# Antibody Fv substitutions against a STAS/SEC14 domain-containing protein

Target, a STAS/SEC14 domain-containing protein from Hymenobacteraceae: MSIIAQNLFYQMQVERERNLIIIEAKGCWNSPEEIPFYLLHLKESLSLVQPGFSVLFDLRQLEEFSHAVRFYRVEAQKLMLSAGICQLVEVHDLSKTMSLLSMAIAEETGIPLNIFDCLQDARAWLSELRQR

Starting Fv (H: marks heavy-chain residues and L: light-chain residues, target residues have no prefix, and each chain is numbered sequentially): VH: EVQLVQSGAEVKKPGESLKISCKGSGYTFTSNRIGWVRQMPGKGLEWMGIINRNIGITRYSPSFQGQVTISADKSISTAYLQWSSLKASDTAMYYCARRERNAGIKKEKDYWGQGTLVTVSS VL: QSVLTQPPSVSGAPGQRVTISCTGSSSNIGPHGRVHWYQQLPGTAPKLLIYGNNNRASGVPDRFSGSKSGTSASLAITGLQSEDEADYYCQSFDNSLNIRVFGGGTKLTVL

The two are predicted to dock like this:
Amino acid sequence: MSIIAQNLFYQMQVERERNLIIIEAKGCWNSPEEIPFYLLHLKESLSLVQPGFSVLFDLRQLEEFSHAVRFYRVEAQKLMLSAGICQLVEVHDLSKTMSLLSMAIAEETGIPLNIFDCLQDARAWLSELRQR
Amino acid sequence: EVQLVQSGAEVKKPGESLKISCKGSGYTFTSNRIGWVRQMPGKGLEWMGIINRNIGITRYSPSFQGQVTISADKSISTAYLQWSSLKASDTAMYYCARRERNAGIKKEKDYWGQGTLVTVSS
Amino acid sequence: QSVLTQPPSVSGAPGQRVTISCTGSSSNIGPHGRVHWYQQLPGTAPKLLIYGNNNRASGVPDRFSGSKSGTSASLAITGLQSEDEADYYCQSFDNSLNIRVFGGGTKLTVL
């Protein structure tokens, strides 16, 4: 396991043995200036995985997400697709996570998205996928 | 193989309610997103909305928001399309569909139900 | 009025090449748009032909191809065969309206 970044807005890590990138979003993402290295850290994570990798994106601790940073998620998904992602898996807290926005962004990029409301279900599903 | 099987054709009167179904079968790793498409007689395809079956969250096209309800029952791999009060203009073929991505060869494949013909007439 | 504009009909003789256009805007086809193409044979559900502008779906012959330029996309069919007679739809996501949209459809007639 390699920790790529840890700050007030996200933690990003790679589990090479599982060909998996894990991103935990937190705090409020209100402007690009708050997360200026997000795409750079994603590119670093992508260099540590092989095509067929998955991404686990845990959004449960993300309190706010403004339109001003929507493009970061679109561009991140384009980078993931270009690198050969298998599945993007998101974990949402349905009482606060903007699940409709997540679905719209994935429709725009075409990334294969699965959403879960529980981390255990998301991890179990990824484990079953990997065994295939 | 992955299949989407829709409920049978319906003949209804204006004002009646209706709920049609789309049941998925196949591998346990299949996508949990199901979309609905309307095709009025002699007309083109119209995207109605899409649901994530794991969490029950639906996105609607604006022209269908408030006109229909898309729902799901994850325990039986089934998505639903329902009307509380049908209109004659709801007469159409209704398809459910989903798209899968084969990670190994990075190819996409669509699955469509056979369609449910809904006829609403007095 | 469709957000994506297709000609209502096109025709061609067997063995010929035909193209079907799909015209949109920067919010749906533009530089980042991903255009999909569907074939619908009479009495059947639509079938994915082309996804992501120019990728053939599984089982689709190589005589079908897709392209995108500016705010327009094109489906090309070479070596036209009688079984290609169908309705063809383009589809994309519109990021201004935040919805998925279909073109109005094009009826292809094989003469």
């Amino acid at each position: 396991m390699s920790i790529i970044a840890q700050n007030l807005f996200y933690q990003m890590q790679v589990e090479r043995e599982r060909n998996l990138i894990i991103i935990e979003a937190k705090g409020c993402w209100n402007s690009p200036e708050e997360i200026p290295f997000y795409l750079l850290h994603l590119k670093e994570s992508l260099s540590l995985v092989q095509p067929g990798f998955s991404v686990l994106f845990d959004l449960r601790q993300l309190e706010e997400f403004s339109h001003a940073v929507r493009f970061y998620r679109v561009e991140a998904q384009k980078l993931m697709l270009s690198a050969g992602i298998c599945q993007l898996v998101e974990v949402h807290d349905l009482s606060k996570t903007m699940s409709l926005l997540s679905m719209a962004i994935a429709e725009e990029t075409g990334i294969p998205l699965n959403i879960f409301d529980c981390l255990q279900d998301a991890r179990a599903w990824l484990s079953e996928l990997r065994q295939r | 193989e992955v299949q989407l099987v829709q409920s049978g054709a319906e003949v209804k009167k204006p004002g009646e309610s209706l709920k049609i179904s789309c049941k998925g079968s196949g591998y346990t790793f299949t996508s949990n997103r199901i979309g609905w498409v309307r095709q009025m007689p002699g007309k083109g395809l119209e995207w109605m909305g899409i649901i994530n079956r794991n969490i029950g969250i639906t996105r609607y096209s604006p022209s269908f928001q408030g006109q229909v309800t898309i729902s799901a029952d994850k325990s039986i791999s089934t998505a639903y399309l329902q009307w509380s009060s049908l209109k004659a203009s709801d007469t159409a073929m209704y398809y459910c569909a989903r798209r899968e991505r084969n990670a190994g060869i990075k190819k996409e494949k669509d699955y469509w139900g056979q369609g449910t013909l809904v006829t609403v007439s007095s | 009025q469709s957000v994506l504009t297709q000609p209502p009909s096109v025709s061609g003789a067997p063995g010929q090449r035909v193209t079907i256009s799909c015209t949109g805007s920067s919010s749906n086809i533009g530089p980042h748009g991903r255009v999909h193409w569907y074939q619908q044979l009479p009495g059947t559900a639509p079938k994915l032909l082309i996804y992501g502008n120019n990728n053939r779906a599984s089982g689709v012959p190589d005589r079908f191809s897709g392209s995108k330029s500016g705010t327009s996309a094109s489906l090309a069919i070479t070596g036209l065969q009688s079984e290609d007679e169908a309705d063809y739809y383009c589809q994309s996501f519109d990021n201004s309206l935040n919805i998925r949209v279909f073109g109005g459809g094009t009826k292809l007639t094989v003469l």

All structures and binding effects described here were predicted by computation, and none was measured in a laboratory.

## Trial 1: H:T58D

H:T58D weakened the modelled interaction and was dropped. H:Thr58, in CDR-H2, had only grazed Leu100, and the aspartate variant could not be placed reliably on the target. So slight a contact did not explain the loss.

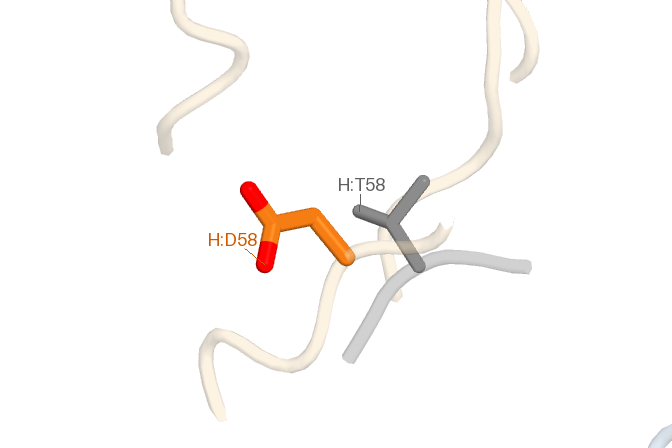
H:T58D, with the old side chain gray and the new one orange; target residues, blue in the close-ups, were too distant to be drawn here. Dashes in these pictures mark polar contacts in a single prediction; a bond that most other predictions lack is treated as absent in the text.

## Trial 2: H:N52Q and L:R100Y

With H:N52Q and L:R100Y together, the modelled interaction got weaker, and neither was kept. H:Asn52 in CDR-H2 had rested against Met103, while L:Arg100 in CDR-L3 had brushed Glu107. The variant had no dependable binding orientation, and the two effects could not be separated.

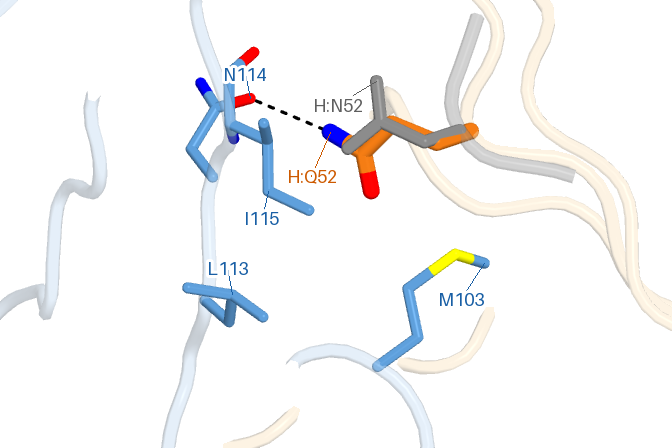
H:N52Q beside target Met103, Leu113, Asn114 and Ile115.

## Trial 3: H:I55T and L:R34E

Pairing H:I55T with L:R34E gave a weaker modelled interaction, so both were discarded. H:Ile55 in CDR-H2 had lain against hydrophobic Leu94, Ile115 and Phe116, and L:Arg34 in CDR-L1 had hydrogen-bonded to the Thr109 backbone. No reliable complex emerged. The cause could have been lost nonpolar surface, a new negative charge near Glu107 and Glu108, or both.

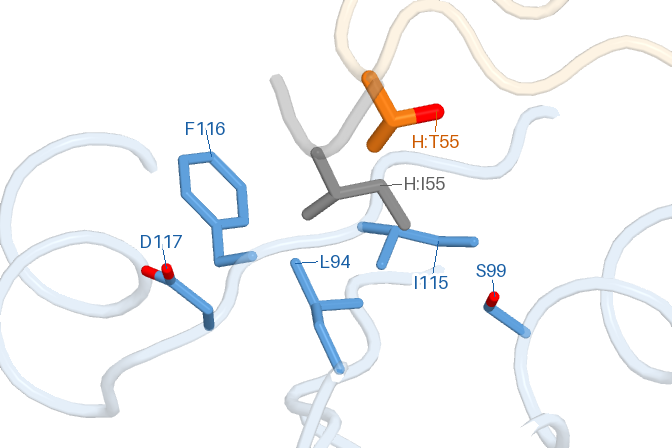
H:I55T among target Leu94, Ser99, Ile115, Phe116 and Asp117.

## Trial 4: H:N32S

The modelled interaction weakened with H:N32S, which was set aside. H:Asn32 in CDR-H1 had hydrogen-bonded to Asn114 on a target strand. Serine may have been too short to keep that bond, although the variant's placement was too uncertain to tell.

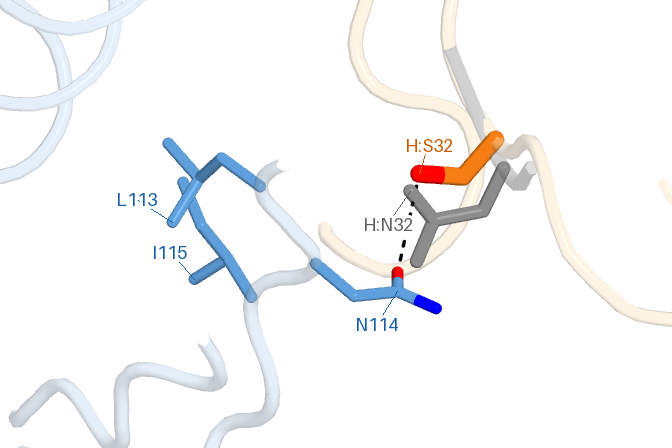
H:N32S next to target Leu113, Asn114 and Ile115.

## Trial 5: H:Y27Q

H:Y27Q left the modelled interaction about the same, and the start remained the best design so far. H:Tyr27 in CDR-H1 had scarcely reached Arg132, and glutamine found no lasting partner. Nearby, H:Thr30 gained a backbone hydrogen bond to Asn114 while H:Phe29 left Glu128 and Arg132, changes that may have offset each other.

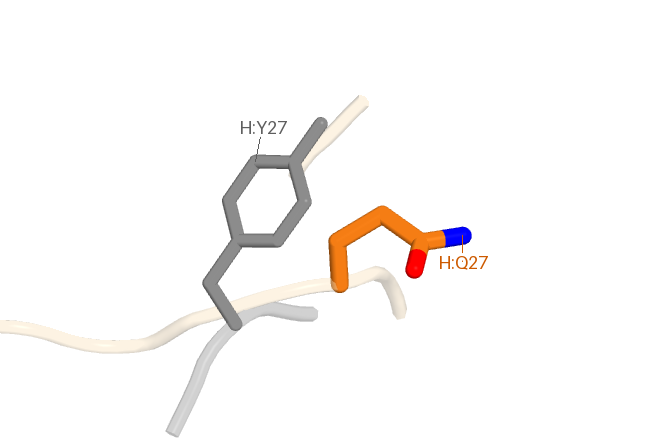
H:Y27Q, with the old binder laid onto the new pose and no target residue close enough to draw.

## Trial 6: H:N54I

H:N54I made the modelled interaction weaker and was not kept. H:Asn54 in CDR-H2 had hydrogen-bonded to the Ile115 backbone and leaned on Phe116. An isoleucine side chain cannot form that bond, which may explain why the variant found no convincing pose.

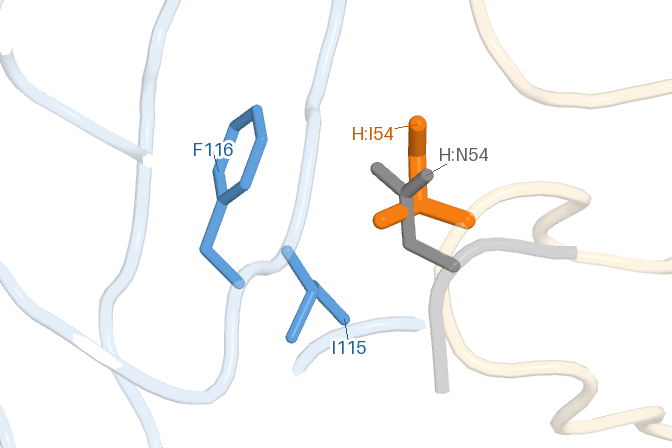
H:N54I with target Ile115 and Phe116.

## Trial 7: L:N98L

L:N98L strengthened the modelled interaction and gave the best design so far. In CDR-L3, asparagine had lightly touched Arg70 and Ala104, and leucine touched Leu100 and Ala104 just as lightly. The pose shifted, however. H:Thr30 gained a backbone hydrogen bond to Asn114, H:Asn32 bonded to the Ile115 backbone, and L:His32 met Glu108. Meanwhile H:Phe29 lost Glu128 and Arg132, and H:Asn52 lost Met103. Leucine plausibly suited its nonpolar neighbours, but the gain may have come from the wider rearrangement.

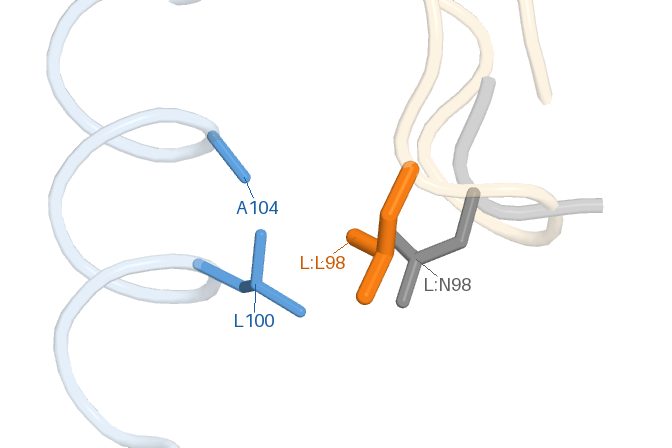
L:N98L near target Leu100 and Ala104, with the old binder laid onto the new pose.

## Trial 8: H:A103R

After H:A103R the modelled interaction was far weaker, so alanine stayed. H:Ala103 in CDR-H3 had held no steady contact in the best design so far, and the variant could not be positioned with confidence. Lost contacts offered no explanation, though arginine may have been too large for the space.

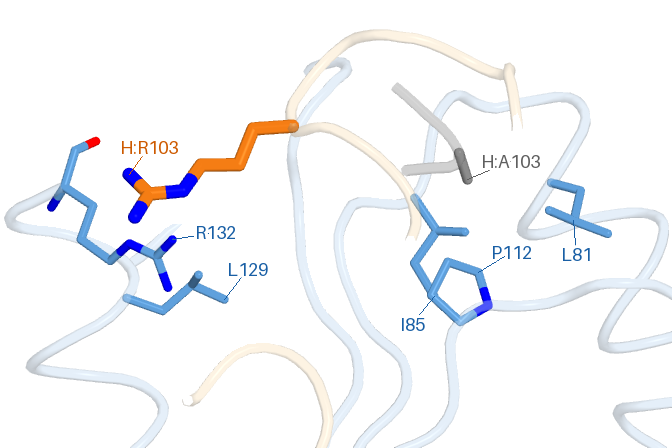
H:A103R laid onto the earlier design's pose, with target Leu81, Ile85, Pro112, Leu129 and Arg132.

## Trial 9: H:G104L and L:R100N

Together, H:G104L and L:R100N made the modelled interaction stronger, and both were carried forward. In CDR-H3, leucine reached Pro51 in a target loop, where glycine had made no stable contact. On the light chain, the salt bridge from L:Arg100 to Glu107 became a hydrogen bond from asparagine.

Elsewhere, H:Phe29 regained Glu128 and Arg132, H:Asn32 switched its bond from Ile115 to Asn114, H:Thr30 lost its bond to Asn114, and H:Ile55 left Asp117. The added nonpolar contact may have helped, but neither substitution was tested alone.

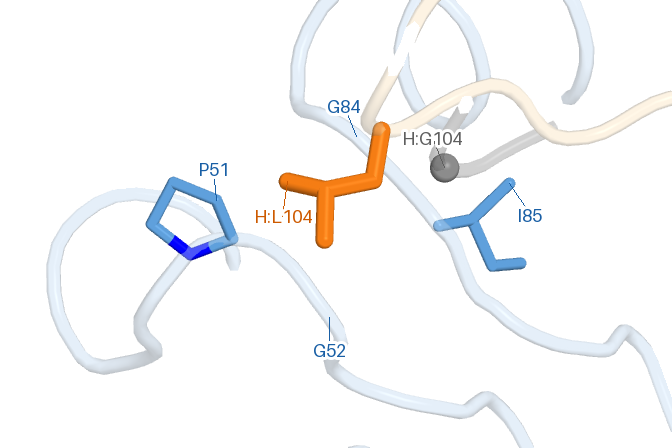
H:G104L beside target Pro51, Gly52, Gly84 and Ile85.

## Trial 10: H:R33G

H:R33G greatly weakened the modelled interaction and was dropped. H:Arg33 in CDR-H1 had hydrogen-bonded to the Ile111 backbone, and with glycine no trustworthy pose remained. Removing the side chain probably left a gap and may also have loosened the loop.

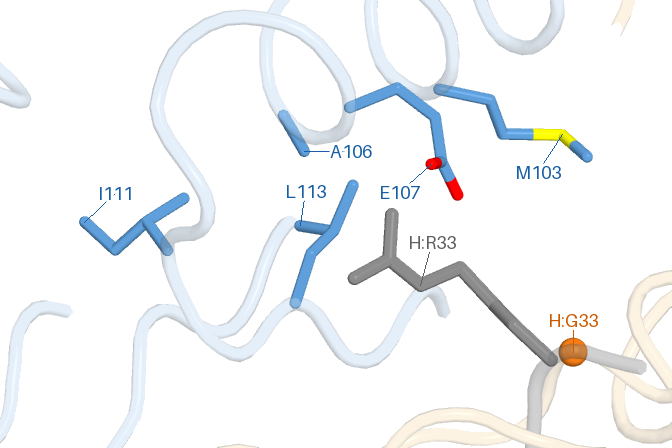
H:R33G with target Met103, Ala106, Glu107, Ile111 and Leu113.

## Trial 11: H:R33W

The modelled interaction got stronger with H:R33W, which joined the best design so far. Tryptophan gave up arginine's bond to Ile111 and settled against Met103 on a helix and Ile115 on a strand. Its broad ring probably suited this hydrophobic surface better than a charged group did. H:Ile50 also moved from Glu107 to Met103, H:Ile55 regained Asp117 and H:Ile57 reached Leu94, while H:Phe29 parted from Glu128 and Arg132.

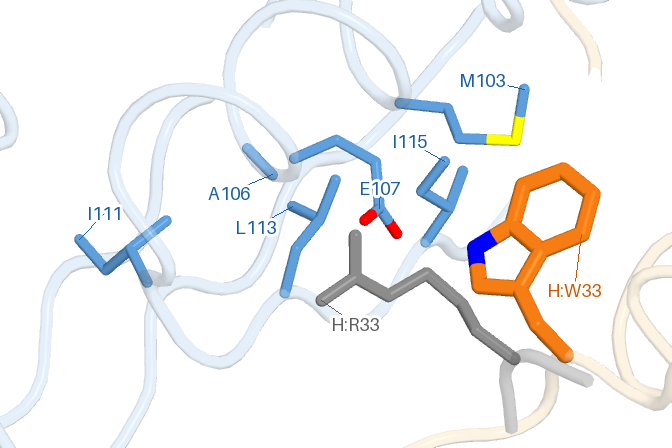
H:R33W among target Met103, Ala106, Glu107, Ile111, Leu113 and Ile115.

## Trial 12: H:I57L

H:I57L produced a stronger modelled interaction and was retained. This CDR-H2 side chain exchanged its contact with Leu94 for one with Ser99. H:Trp33 gained a hydrogen bond to the Leu113 backbone, while H:Ile50 lost Met103 and H:Arg101 lost a bond to the Ala106 backbone. Because the two side chains are isomers, the benefit probably came from shape, perhaps by letting the tryptophan sit better.

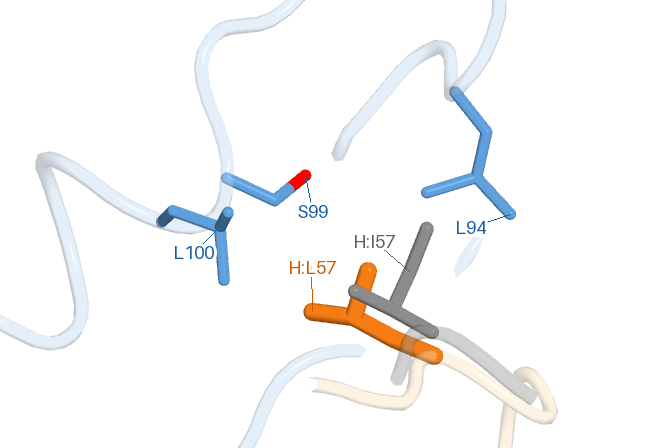
H:I57L near target Leu94, Ser99 and Leu100.

## Trial 13: H:I55Y

With H:I55Y the modelled interaction became much weaker, and isoleucine was kept. Tyrosine still met Leu94 and Ile115 but lost isoleucine's contacts with Phe116 and Asp117. A new contact between H:Leu104 and Gly52 did not compensate. The long aromatic side chain seemed to fit this patch less well than a compact, branched one.

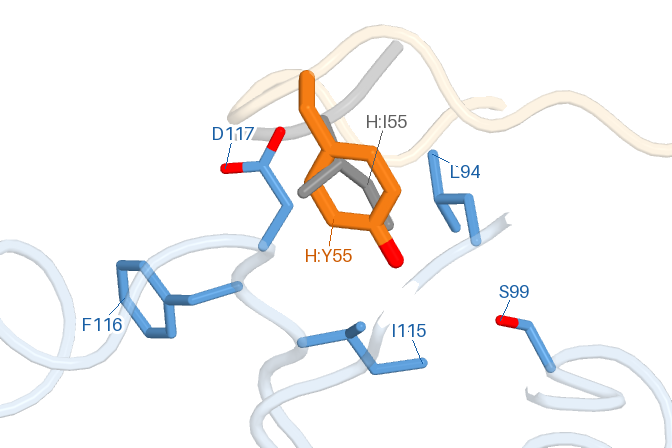
H:I55Y with target Leu94, Ser99, Ile115, Phe116 and Asp117.

## Trial 14: L:N95S

The modelled interaction was essentially unchanged by L:N95S, which was not adopted. L:Asn95 in CDR-L3 had only skimmed Arg70 and Ala104, and serine made no persistent contact. L:Arg34 also came away from Glu108. The substituted position appeared peripheral to the interface.

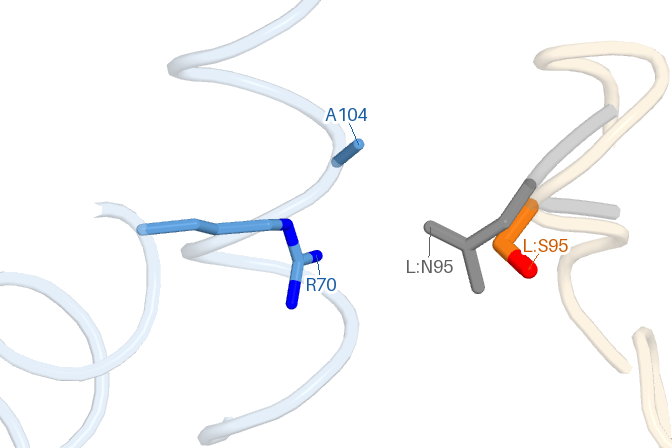
L:N95S near target Arg70 and Ala104.

## Trial 15: H:N52D

H:N52D sharply weakened the modelled interaction and was rejected. Asparagine and aspartate both made only glancing contact with Ile115, but their neighbours changed. H:Asn32 lost its backbone bond to Asn114, and H:Trp33 lost both its bond to Leu113 and its packing against Ile115. New contacts from H:Arg101 to the Ala106 backbone and from H:Leu104 to Gly52 did not make up for this. A negative charge beside a hydrophobic patch may have disturbed the hold of CDR-H1 on the strand.

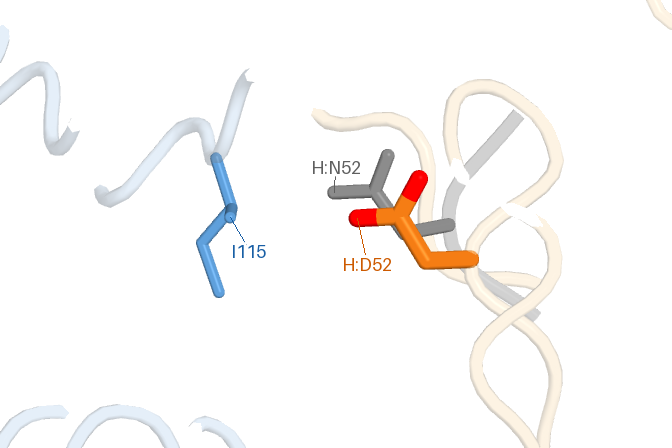
H:N52D beside target Ile115.

## Trial 16: H:W33Q

A weaker modelled interaction followed H:W33Q, so tryptophan stayed. Glutamine only brushed Met103 and kept neither the Ile115 contact nor the Leu113 backbone bond, although H:Arg101 gained a bond to the Ala106 backbone. The smaller, polar amide apparently could not replace the ring's packing surface.

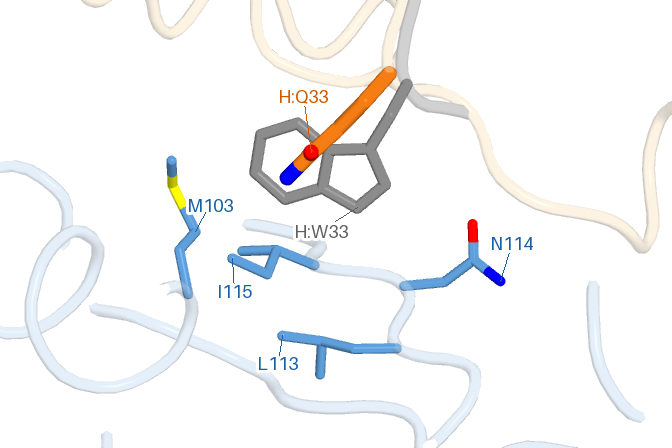
H:W33Q with target Met103, Leu113, Asn114 and Ile115.

## Trial 17: H:R101G

H:R101G left the modelled interaction far weaker and was discarded. H:Arg101 in CDR-H3 had formed a salt bridge with Glu107, hydrogen-bonded to the Ile111 backbone, and lain along Gly110 and Pro112. Glycine made only faint contact with Gln87 and Pro112. Losing charge pairing, hydrogen bonding and packing at once probably accounted for the large drop.

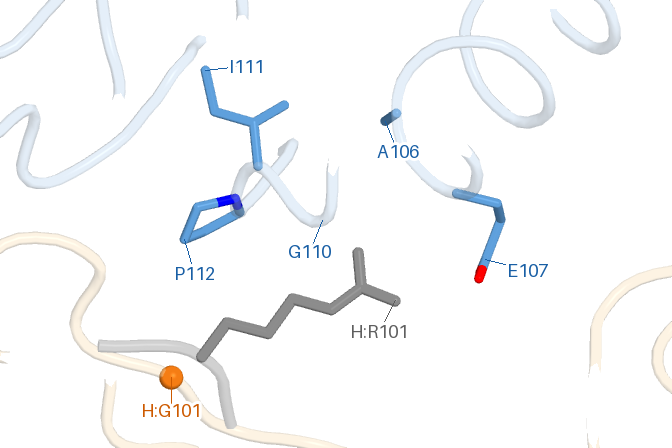
H:R101G among target Ala106, Glu107, Gly110, Ile111 and Pro112.

## The best design: H:R33W, H:I57L, H:G104L, L:N98L and L:R100N

The best design overall came from trial 12: VH: EVQLVQSGAEVKKPGESLKISCKGSGYTFTSNWIGWVRQMPGKGLEWMGIINRNIGLTRYSPSFQGQVTISADKSISTAYLQWSSLKASDTAMYYCARRERNALIKKEKDYWGQGTLVTVSS VL: QSVLTQPPSVSGAPGQRVTISCTGSSSNIGPHGRVHWYQQLPGTAPKLLIYGNNNRASGVPDRFSGSKSGTSASLAITGLQSEDEADYYCQSFDNSLLINVFGGGTKLTVL

Its modelled interaction was far stronger than that of the start, and its interface was predicted with confidence.

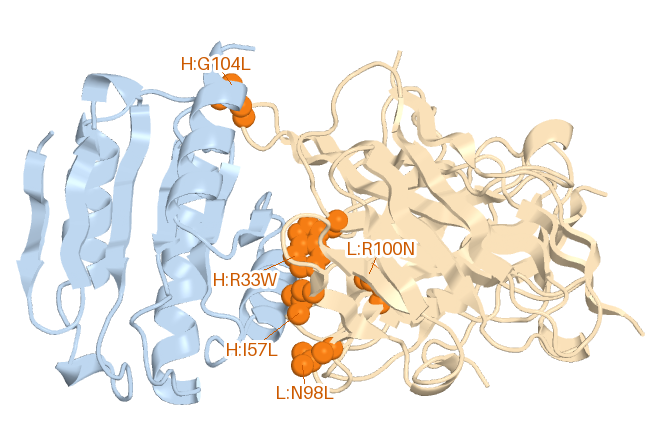
The whole final complex, with the target pale blue, the binder pale orange and the side chains that differ from the start as orange spheres.

## What the predictions favored

The predictions favored well-fitted nonpolar side chains over the target's Leu94, Leu100, Met103, Ile115 and Phe116. The clearest cases were the large ring of H:Trp33 and the compact H:Ile55, supported by H:Leu57 and L:Leu98. L:Phe93 lay on the helix at Met103, Ala104 and Glu107, and H:Leu104 reached Pro51 and Gly84, though neither contribution was isolated.

They also favored hydrogen bonds to the strand from Leu113 to Ile115, supplied by H:Trp33 and the amides of H:Asn32 and H:Asn54, along with a long, positive H:Arg101 to pair with Glu107.

The single substitutions to avoid most were glycine at H:33 or H:101, aspartate at H:52, tyrosine at H:55 and arginine in place of the small H:Ala103. Serine at H:32, glutamine at H:33, isoleucine at H:54 and aspartate at H:58 also weakened predicted binding.